Target, a DUF6484 domain-containing protein from Myxococcales: MSNESAACHDDPTEEGAGSKLVIGTLVEILRDGEPVVEIDGPDGEEQRCTAISSIHIEATMVGQPVELTFVSDLARPVIVAVIDVRAVLRARWDDLGRKVLGLDPVQHKLSAMLGELRVLACTVAWLDAEGVITHGAERIGTSRRSLREHVRRWKRLYPRLGPPLSAEQAADELDASEGAGIESMTFDVPADVPADAPAVATE

Starting design, a 70-residue minibinder: SEELRQKVREAMREFLRAFNDVDLAFFPLLYPEEGKEKAGRDFNRAADDFEEAAEKLGDPEFLEEILRQF

Modelled complex:
């Protein structure tokens, strides 16, 4: 009889066999050295459970995403690696690029594949910018709104990969539209400032 | 029409070029910021152009055929 009270009830391998990543977050190392991971349960609720690690776990790893596997004999998930988000992005970029460029085609889905490639490009620029939406947008030559929308799509698919998006970044969409117009109108005028105060008075 | 098919071929070649530029600019992480910005803009434009050309043609069998050639 399975231990339903064991907290970890997520068994995604039965549905996504083969290539699906099972991702959690290392959230704590107990005093006895046991790692605690956080995963998403069947209803999307976050669940914490102790895990078994197949790798050496250090305190500096707390907060990082980890790859998990579930062994049918064990009630606890097994940590197999700390996830390198840029390596995941690279692998996905390579796979989709090959499919779009005809090396391994997926017929009649061009718009969906191009859309996902845009998400990957925006997300890598966002990571290069250390999670700052404004800087990521500048780096890849797109608007702040577009970068945020693509990064939000990445976080919806992979909530635990990459820095969190704050509620403060949601407000930036409105400010970006208004600020662009206001700045170009207001601060380009050497307006009466130099003429009234410094330029006229001194000279 | 053959004009639309040729536009799809050209858009796909431009997309390949732009895809490779983003690949080099962002994944090795070694190149200057100005090159990254241009590669990103070219990639977004080329992706938009490719999608638009394919939609205007409206011939998924032709699109499948040319994608297979690469």
């Amino acid at each position: 009889m399975s231990n339903e009270s064991a907290a970890c009830h997520d068994d995604p391998t039965e549905e996504g066999a083969g290539s699906k990543l099972v991702i959690g977050t290392l959230v704590e190392i107990l005093r006895d050295g046991e790692p605690v991971v956080e995963i998403d349960g069947p209803d999307g609720e976050e669940q914490r459970c102790t895990a078994i690690s197949s790798i050496h776990i250090e305190a500096t790893m707390v907060g990082q995403p980890v790859e998990l596997t579930f062994v049918s004999d064990l009630a606890r998930p097994v940590i197999v690696a700390v996830i390198d988000v840029r390596a995941v992005l690279r692998a996905r970029w390579d796979d989709l690029g090959r499919k779009v460029l005809g090396l391994d085609p997926v017929q009649h889905k061009l718009s969906a594949m191009l859309g996902e490639l845009r998400v990957l490009a925006c997300t890598v620029a966002w990571l290069d910018a250390e999670g700052v939406i404004t800087h990521g947008a500048e780096r890849i030559g797109t608007s702040r709104r577009s970068l945020r929308e693509h990064v939000r799509r990445w976080k919806r698919l992979y909530p635990r990969l990459g820095p969190p998006l704050s509620a403060e970044q949601a407000a930036d969409e409105l400010d970006a539209s208004e600020g662009a117009g206001i700045e170009s109108m207001t601060f380009d005028v050497p307006a009466d400032v130099p003429a009234d105060a410094p330029a006229v008075a001194t000279e | 029409s053959e004009e639309l098919r040729q536009k799809v071929r050209e858009a796909m070649r431009e997309f390949l070029r732009a895809f490779n530029d983003v690949d080099l600019a962002f994944f090795p992480l070694l190149y200057p910021e100005e090159g990254k910005e241009k590669a990103g803009r070219d990639f977004n434009r080329a992706a938009d152009d490719f999608e638009e050309a394919a939609e205007k043609l409206g011939d998924p069998e032709f699109l499948e055929e040319i994608l297979r050639q690469f």

The site is a largely helical surface of the target. Trp93, Val100, Leu101, Leu110, Leu114, Leu117, Val124 and Ile140 provide nonpolar surface, accompanied by the charged Arg86, Arg90, Asp94, Arg118, Asp128 and Arg139. Throughout, residues numbered 70 or below belong to the binder, and higher numbers to the target.

Nothing here rests on binding measurements; all structures and outcomes are computed. Each design is built from, and compared with, the best one so far, called the incumbent.

## Design 1: F50L

Computationally, the binder carrying F50L binds comparably to the starting design, which remains the incumbent. In helix 2, leucine meets the same target residues as phenylalanine, Leu110 and Leu114, suggesting that this nonpolar patch does not require a ring.

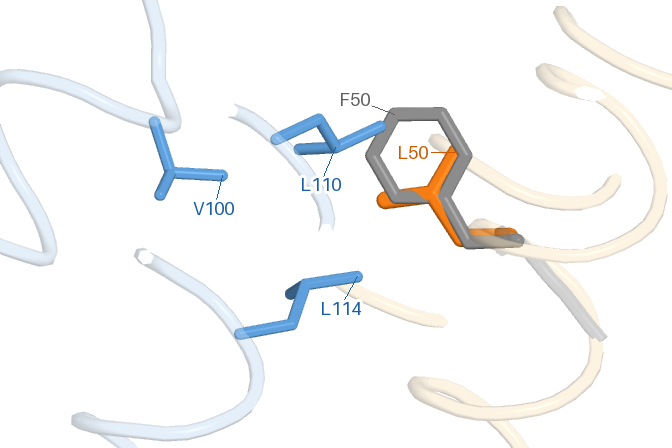
F50L near Val100, Leu110 and Leu114, with the old side chain gray, the new one orange and target residues blue. Dashes in these pictures mark polar contacts in a single prediction; the text counts only contacts that most of the models share.

## Design 2: E64A

E64A is expected to improve binding and is carried forward. Glu64, in helix 3, has no persistent contact with the target, whereas alanine rests against Pro105. A small, uncharged side chain probably sits more easily beside this proline than a carboxylate does.

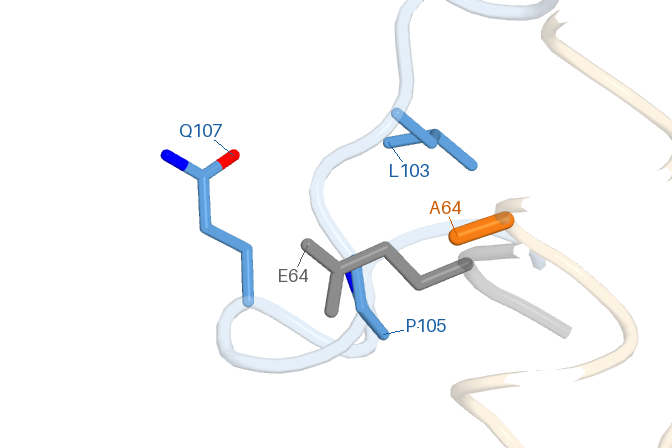
E64A with target Leu103, Pro105 and Gln107.

## Design 3: F26Y

When F26Y is introduced, predicted binding declines, and the substitution is set aside. Both helix 1 rings contact Val124, Ala125 and Ile140. Tyrosine also reaches Asp128 and hydrogen-bonds to the Arg139 backbone, but the backbone hydrogen bond with Arg86 disappears, as does the Ala64–Pro105 contact. The new polar interactions may not repay these losses.

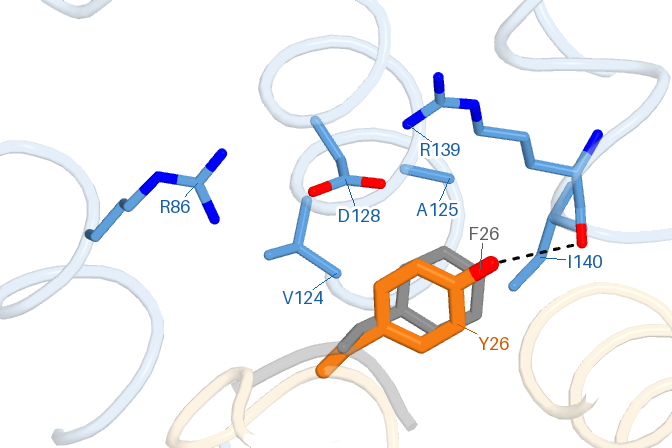
F26Y with target Arg86, Val124, Ala125, Asp128, Arg139 and Ile140.

## Design 4: D23F, F26Y, F27L

The binder carrying D23F, F26Y and F27L is computed to bind far less favorably than the incumbent and is dropped. It cannot be placed reliably on the target. Phenylalanine cannot reproduce Asp23's salt bridge to Arg90 or hydrogen bond to Trp93, and leucine removes a loop ring that lay among Leu89, Arg90, Trp93 and Val124. No single cause is isolated.

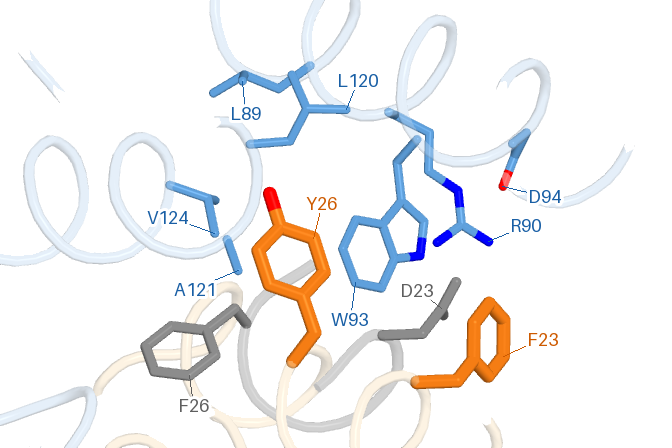
F26Y and D23F laid onto the earlier design's pose, near target Arg90, Trp93, Asp94 and Val124.

## Design 5: E37Y, D48E, P60E

Together, E37Y, D48E and P60E are expected to weaken binding greatly, so the incumbent stands. The original residues supply a backbone hydrogen bond with Arg139, a salt bridge with Arg118 and a contact with Pro105, respectively. The variant's placement is too uncertain to show which change matters.

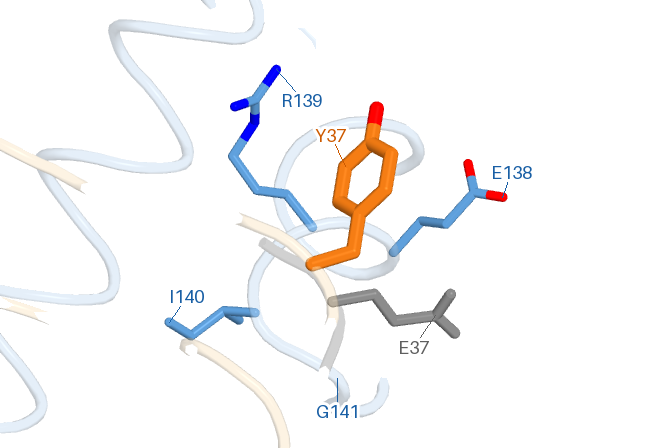
E37Y with target Glu138, Arg139, Ile140 and Gly141.

## Design 6: F19Y

With F19Y, predicted binding declines, and the incumbent is unchanged. Phe19, in helix 1, lies against Trp93, Gly97 and Leu117. Tyrosine adds hydrogen bonding to Trp93, including its backbone, but gives up Leu117, while Ala64 leaves Pro105. The lost nonpolar contact may outweigh the polar gain in this background.

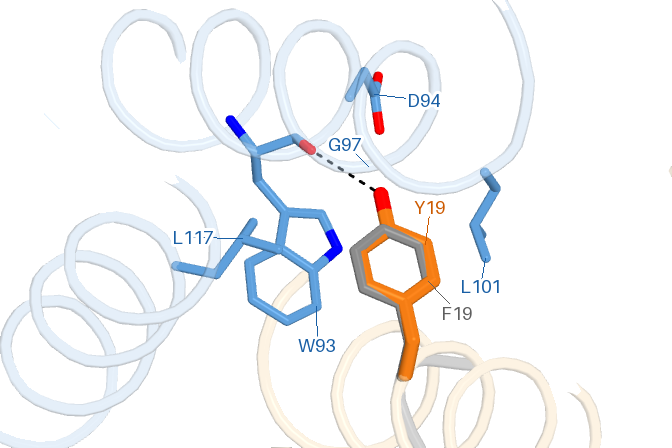
F19Y with target Trp93, Asp94, Gly97, Leu101 and Leu117.

## Design 7: V22F

Computationally, the binder carrying V22F compares unfavorably with the incumbent and is not kept. Valine in helix 1 touches only Trp93, while the ring extends to Ala121, Val124 and Ile140. However, the Phe26–Ile140, Asp23–Trp93 and Ala64–Pro105 packing is lost, so the added bulk may partly displace its neighbors.

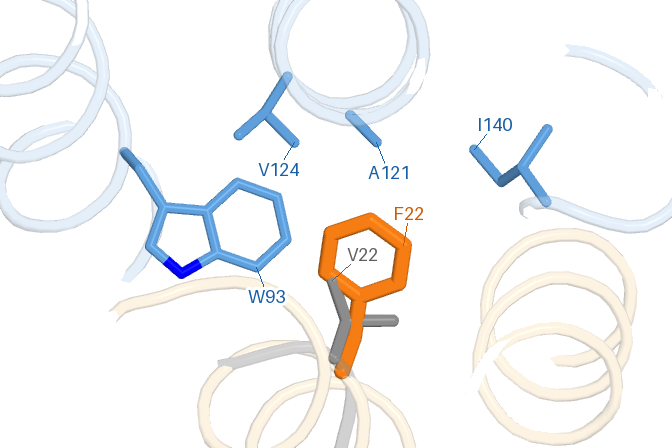
V22F, with the old binder laid onto the new pose, near target Trp93, Ala121, Val124 and Ile140.

## Design 8: E33Q

E33Q is expected to weaken binding and is set aside. Glutamine in helix 2 still touches Arg139 but cannot form glutamate's salt bridge. That attraction seems to be worth more than relief from the nearby negative charge of Asp128.

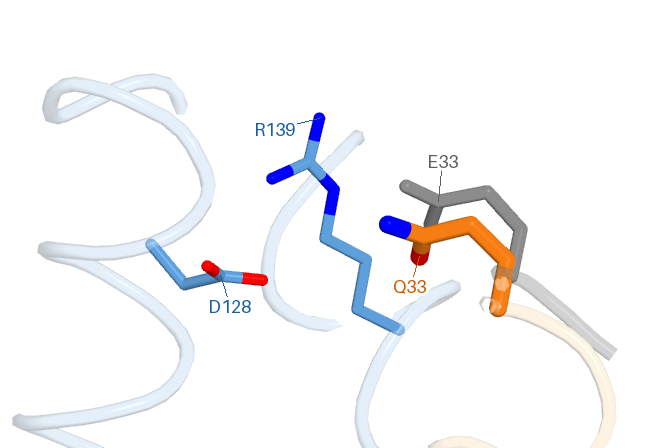
E33Q with target Asp128 and Arg139.

## Design 9: F50W, E61D, F70L

When F50W, E61D and F70L are introduced, predicted binding falls sharply, and the incumbent stays. Position 50 trades Leu110 for Val100, Leu114 and Leu117, while positions 61 and 70 lose marginal contacts. The binder shifts, breaking the Asp23–Arg90 salt bridge and separating Phe19 from Trp93. Tryptophan's bulk is a plausible but unproven cause.

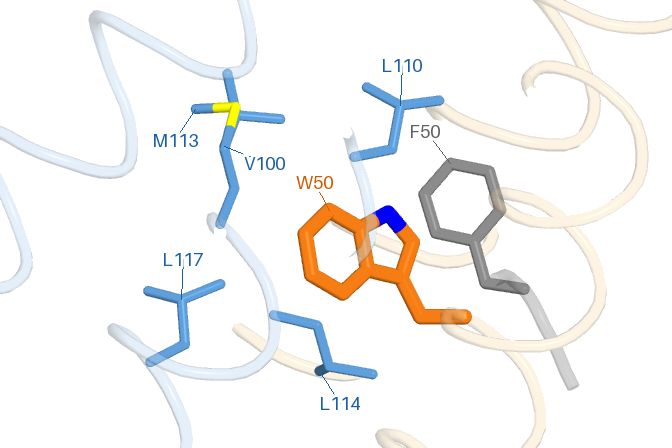
F50W with target Val100, Leu110, Leu114 and Leu117.

## Design 10: V22F, F26Y, F50L

Computationally, the binder carrying V22F, F26Y and F50L binds more favorably and becomes the incumbent, although none of these substitutions helped alone. Phe22 again spans Trp93, Ala121, Val124 and Ile140. Tyr26 exchanges Ile140 for Asp128 and this time retains the backbone hydrogen bond with Arg86. Leu50 meets both Leu110 and Leu114. The two rings may share the surface better as a pair, but the gain belongs to the whole combination.

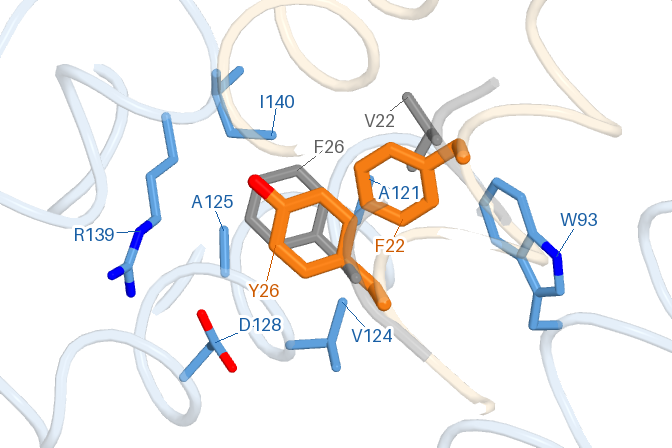
F26Y and V22F with target Trp93, Ala121, Val124, Asp128, Arg139 and Ile140.

## Design 11: F19Y

In the new background, F19Y is expected to improve binding and is carried forward. Tyrosine hydrogen-bonds to Trp93 as in design 6. Here, though, Phe19 has no Leu117 contact to surrender, and Ala64 regains Pro105, which it had left in design 10. The same hydroxyl apparently now comes at less cost.

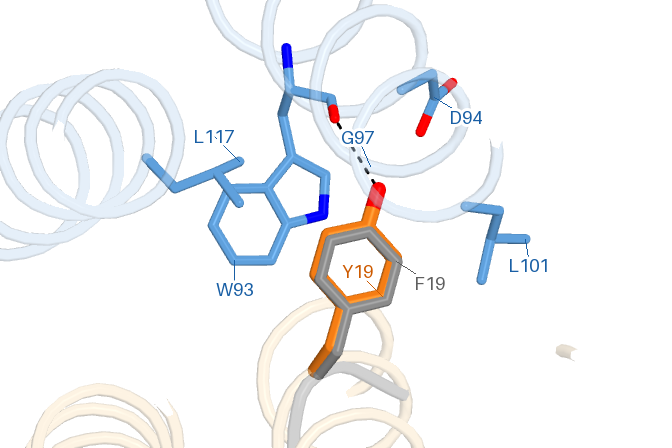
F19Y with target Trp93, Asp94, Gly97, Leu101 and Leu117.

## Design 12: E37K, G40A, E51H

With E37K, G40A and E51H in helix 2, predicted binding drops steeply, and the design is discarded. Lys37 only grazes Glu138 and Arg139, and Ala40 meets Ile140. His51 keeps the hydrogen bond to Ser111 but loses glutamate's salt bridge to Arg118. That loss is a likely contributor, though it is not isolated.

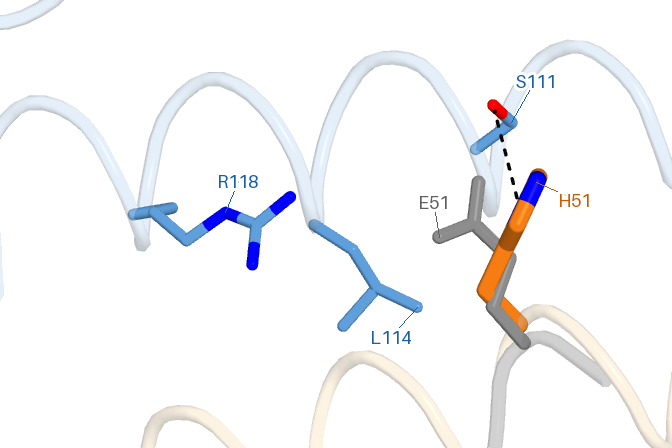
E51H with target Ser111, Leu114 and Arg118.

## Design 13: L67F

The binder carrying L67F is computed to bind comparably to the incumbent, which is retained. The helix 3 ring keeps Leu110 and exchanges Leu103 for Val100 and Pro105, while Leu63 and Ala64 lose their contacts with Leu110 and Pro105. Nonpolar contact seems merely redistributed.

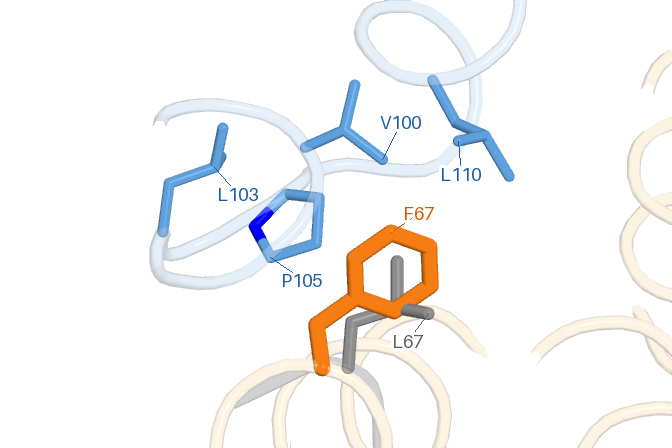
L67F with target Val100, Leu103, Pro105 and Leu110.

## Design 14: L50K, E51D, P60D

L50K, E51D and P60D together are expected to weaken binding greatly and are not kept. No dependable bound arrangement emerges. Lysine puts a charge where leucine met Leu110 and Leu114, and the shorter aspartate at 51 may reach Arg118 poorly. Pro60 only skimmed the target near Pro105. The separate effects remain unresolved.

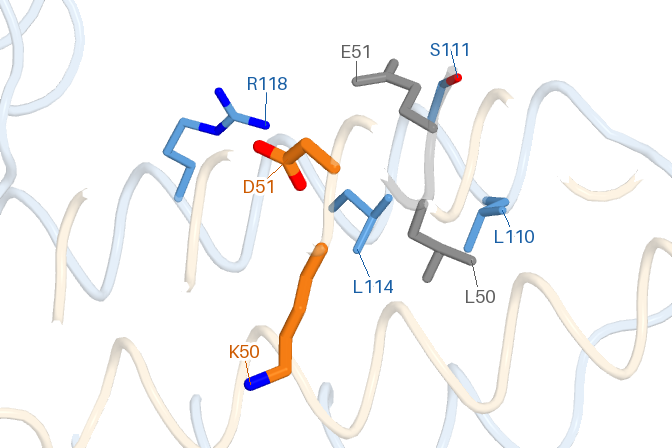
E51D and L50K laid onto the earlier design's pose, near target Leu110, Ser111, Leu114 and Arg118.

## Design 15: G40F, E51K, L63R

When G40F, E51K and L63R are introduced, predicted binding declines sharply, leaving the incumbent in place. Phe40 gains contacts with Ala121, Cys122, Ala125 and Ile140, but the binder shifts and Phe22 leaves Val124. Lys51 cannot pair with the like-charged Arg118, and Arg63 loses leucine's hold on Gln107 and Leu110. Crowding and misplaced charge could both contribute.

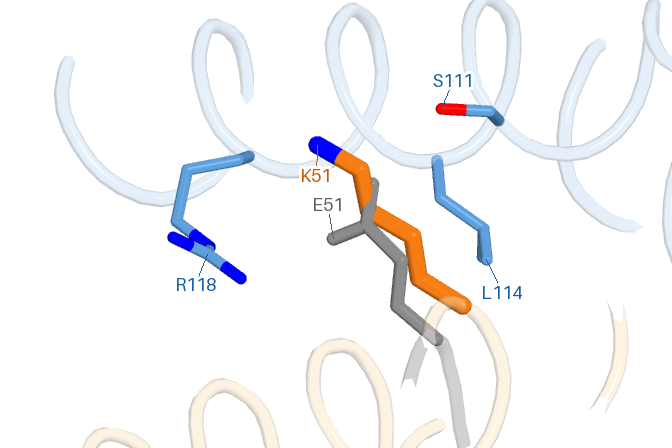
E51K with target Ser111, Leu114 and Arg118.

## Design 16: F22H

Computationally, the binder carrying F22H binds far less favorably and is dropped. Histidine keeps Trp93 and Ala121 but loses Val124 and Ile140, and Asp23 no longer hydrogen-bonds to Trp93. The smaller, more polar ring appears ill suited to this nonpolar pocket.

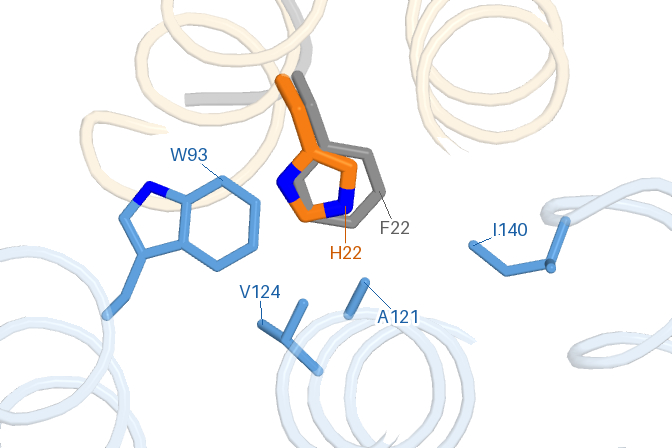
F22H with target Trp93, Ala121, Val124 and Ile140.

## Design 17: D23H, A47V, L67M

D23H, A47V and L67M are together expected to improve binding, giving a new incumbent. His23 forfeits the Arg90 salt bridge but lies against Arg90 and Trp93, keeps the Trp93 hydrogen bond and removes a negative charge beside Asp94. Val47 meets Arg118 more fully than alanine did, and Met67 moves from Leu103 and Leu110 to Val100 and Pro105. Phe15 gains Val100 and Leu117, while Glu51 leaves Ser111. Better packing and less repulsion may explain the gain, but no one substitution can be credited.

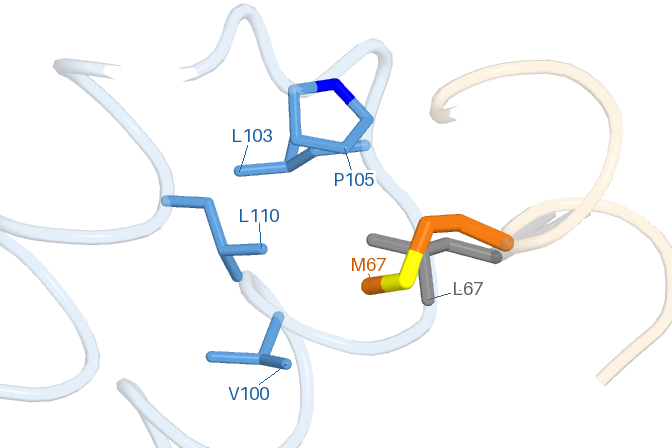
L67M with target Val100, Leu103, Pro105 and Leu110.

## Design 18: L29A

When L29A is introduced, predicted binding holds steady, and the incumbent stays. This loop leucine only brushes Arg86 and Asp128, and alanine still brushes Arg86, so the extra bulk probably contributes little.

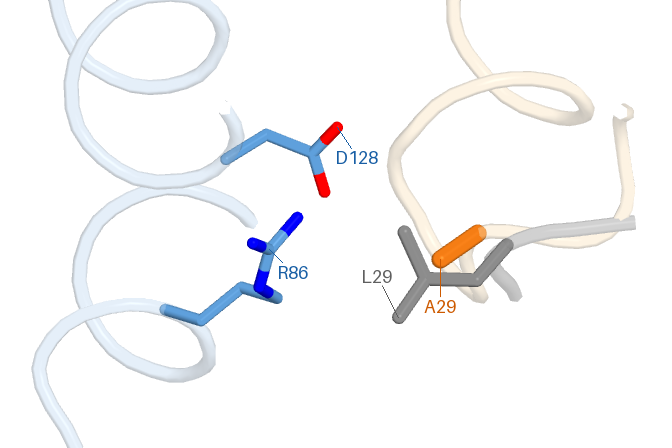
L29A with target Arg86 and Asp128.

## Final design

Design 17 is the best overall, with a confidently modelled interface and far better predicted binding than the starting design. It carries F19Y, V22F, D23H, F26Y, A47V, F50L, E64A and L67M.

Final sequence: SEELRQKVREAMREFLRAYNDFHLAYFPLLYPEEGKEKAGRDFNRAVDDLEEAAEKLGDPEFLAEIMRQF

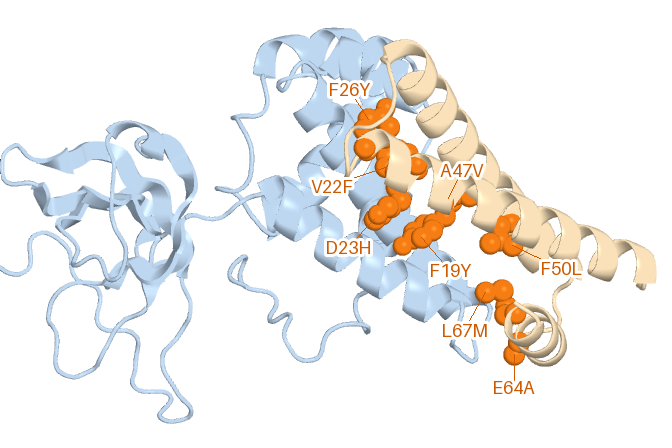
The final complex, with the target pale blue, the binder pale orange and side chains that differ from the start as orange spheres.

The predictions favor a cluster of binder rings around target Trp93 and Val124, formed by Tyr19, Phe22, His23, Tyr26, Phe27 and Phe43. Position 22 suits a large nonpolar ring, and positions 19 and 23 suit rings that can hydrogen-bond to Trp93. These preferences depend on context: Phe22 and Tyr26 help only as part of a combination with Leu50, and Tyr19 only once that combination is present.

Toward Val100, Pro105, Leu110 and Leu114, the models favor nonpolar side chains, namely Phe15, Leu50, Leu63 and Met67, with a small residue at 64. Acidic residues suit the target's arginines, with Glu33 facing Arg139 and Asp48 and Glu51 facing Arg118, while Lys36 pairs with Asp128.

The predictions argue against neutralizing position 33 or placing histidine at 22. More tentatively, because the evidence comes from combined substitutions, they disfavor replacing Glu51, adding charge at 50 or 63, and placing large rings at 40 or tryptophan at 50.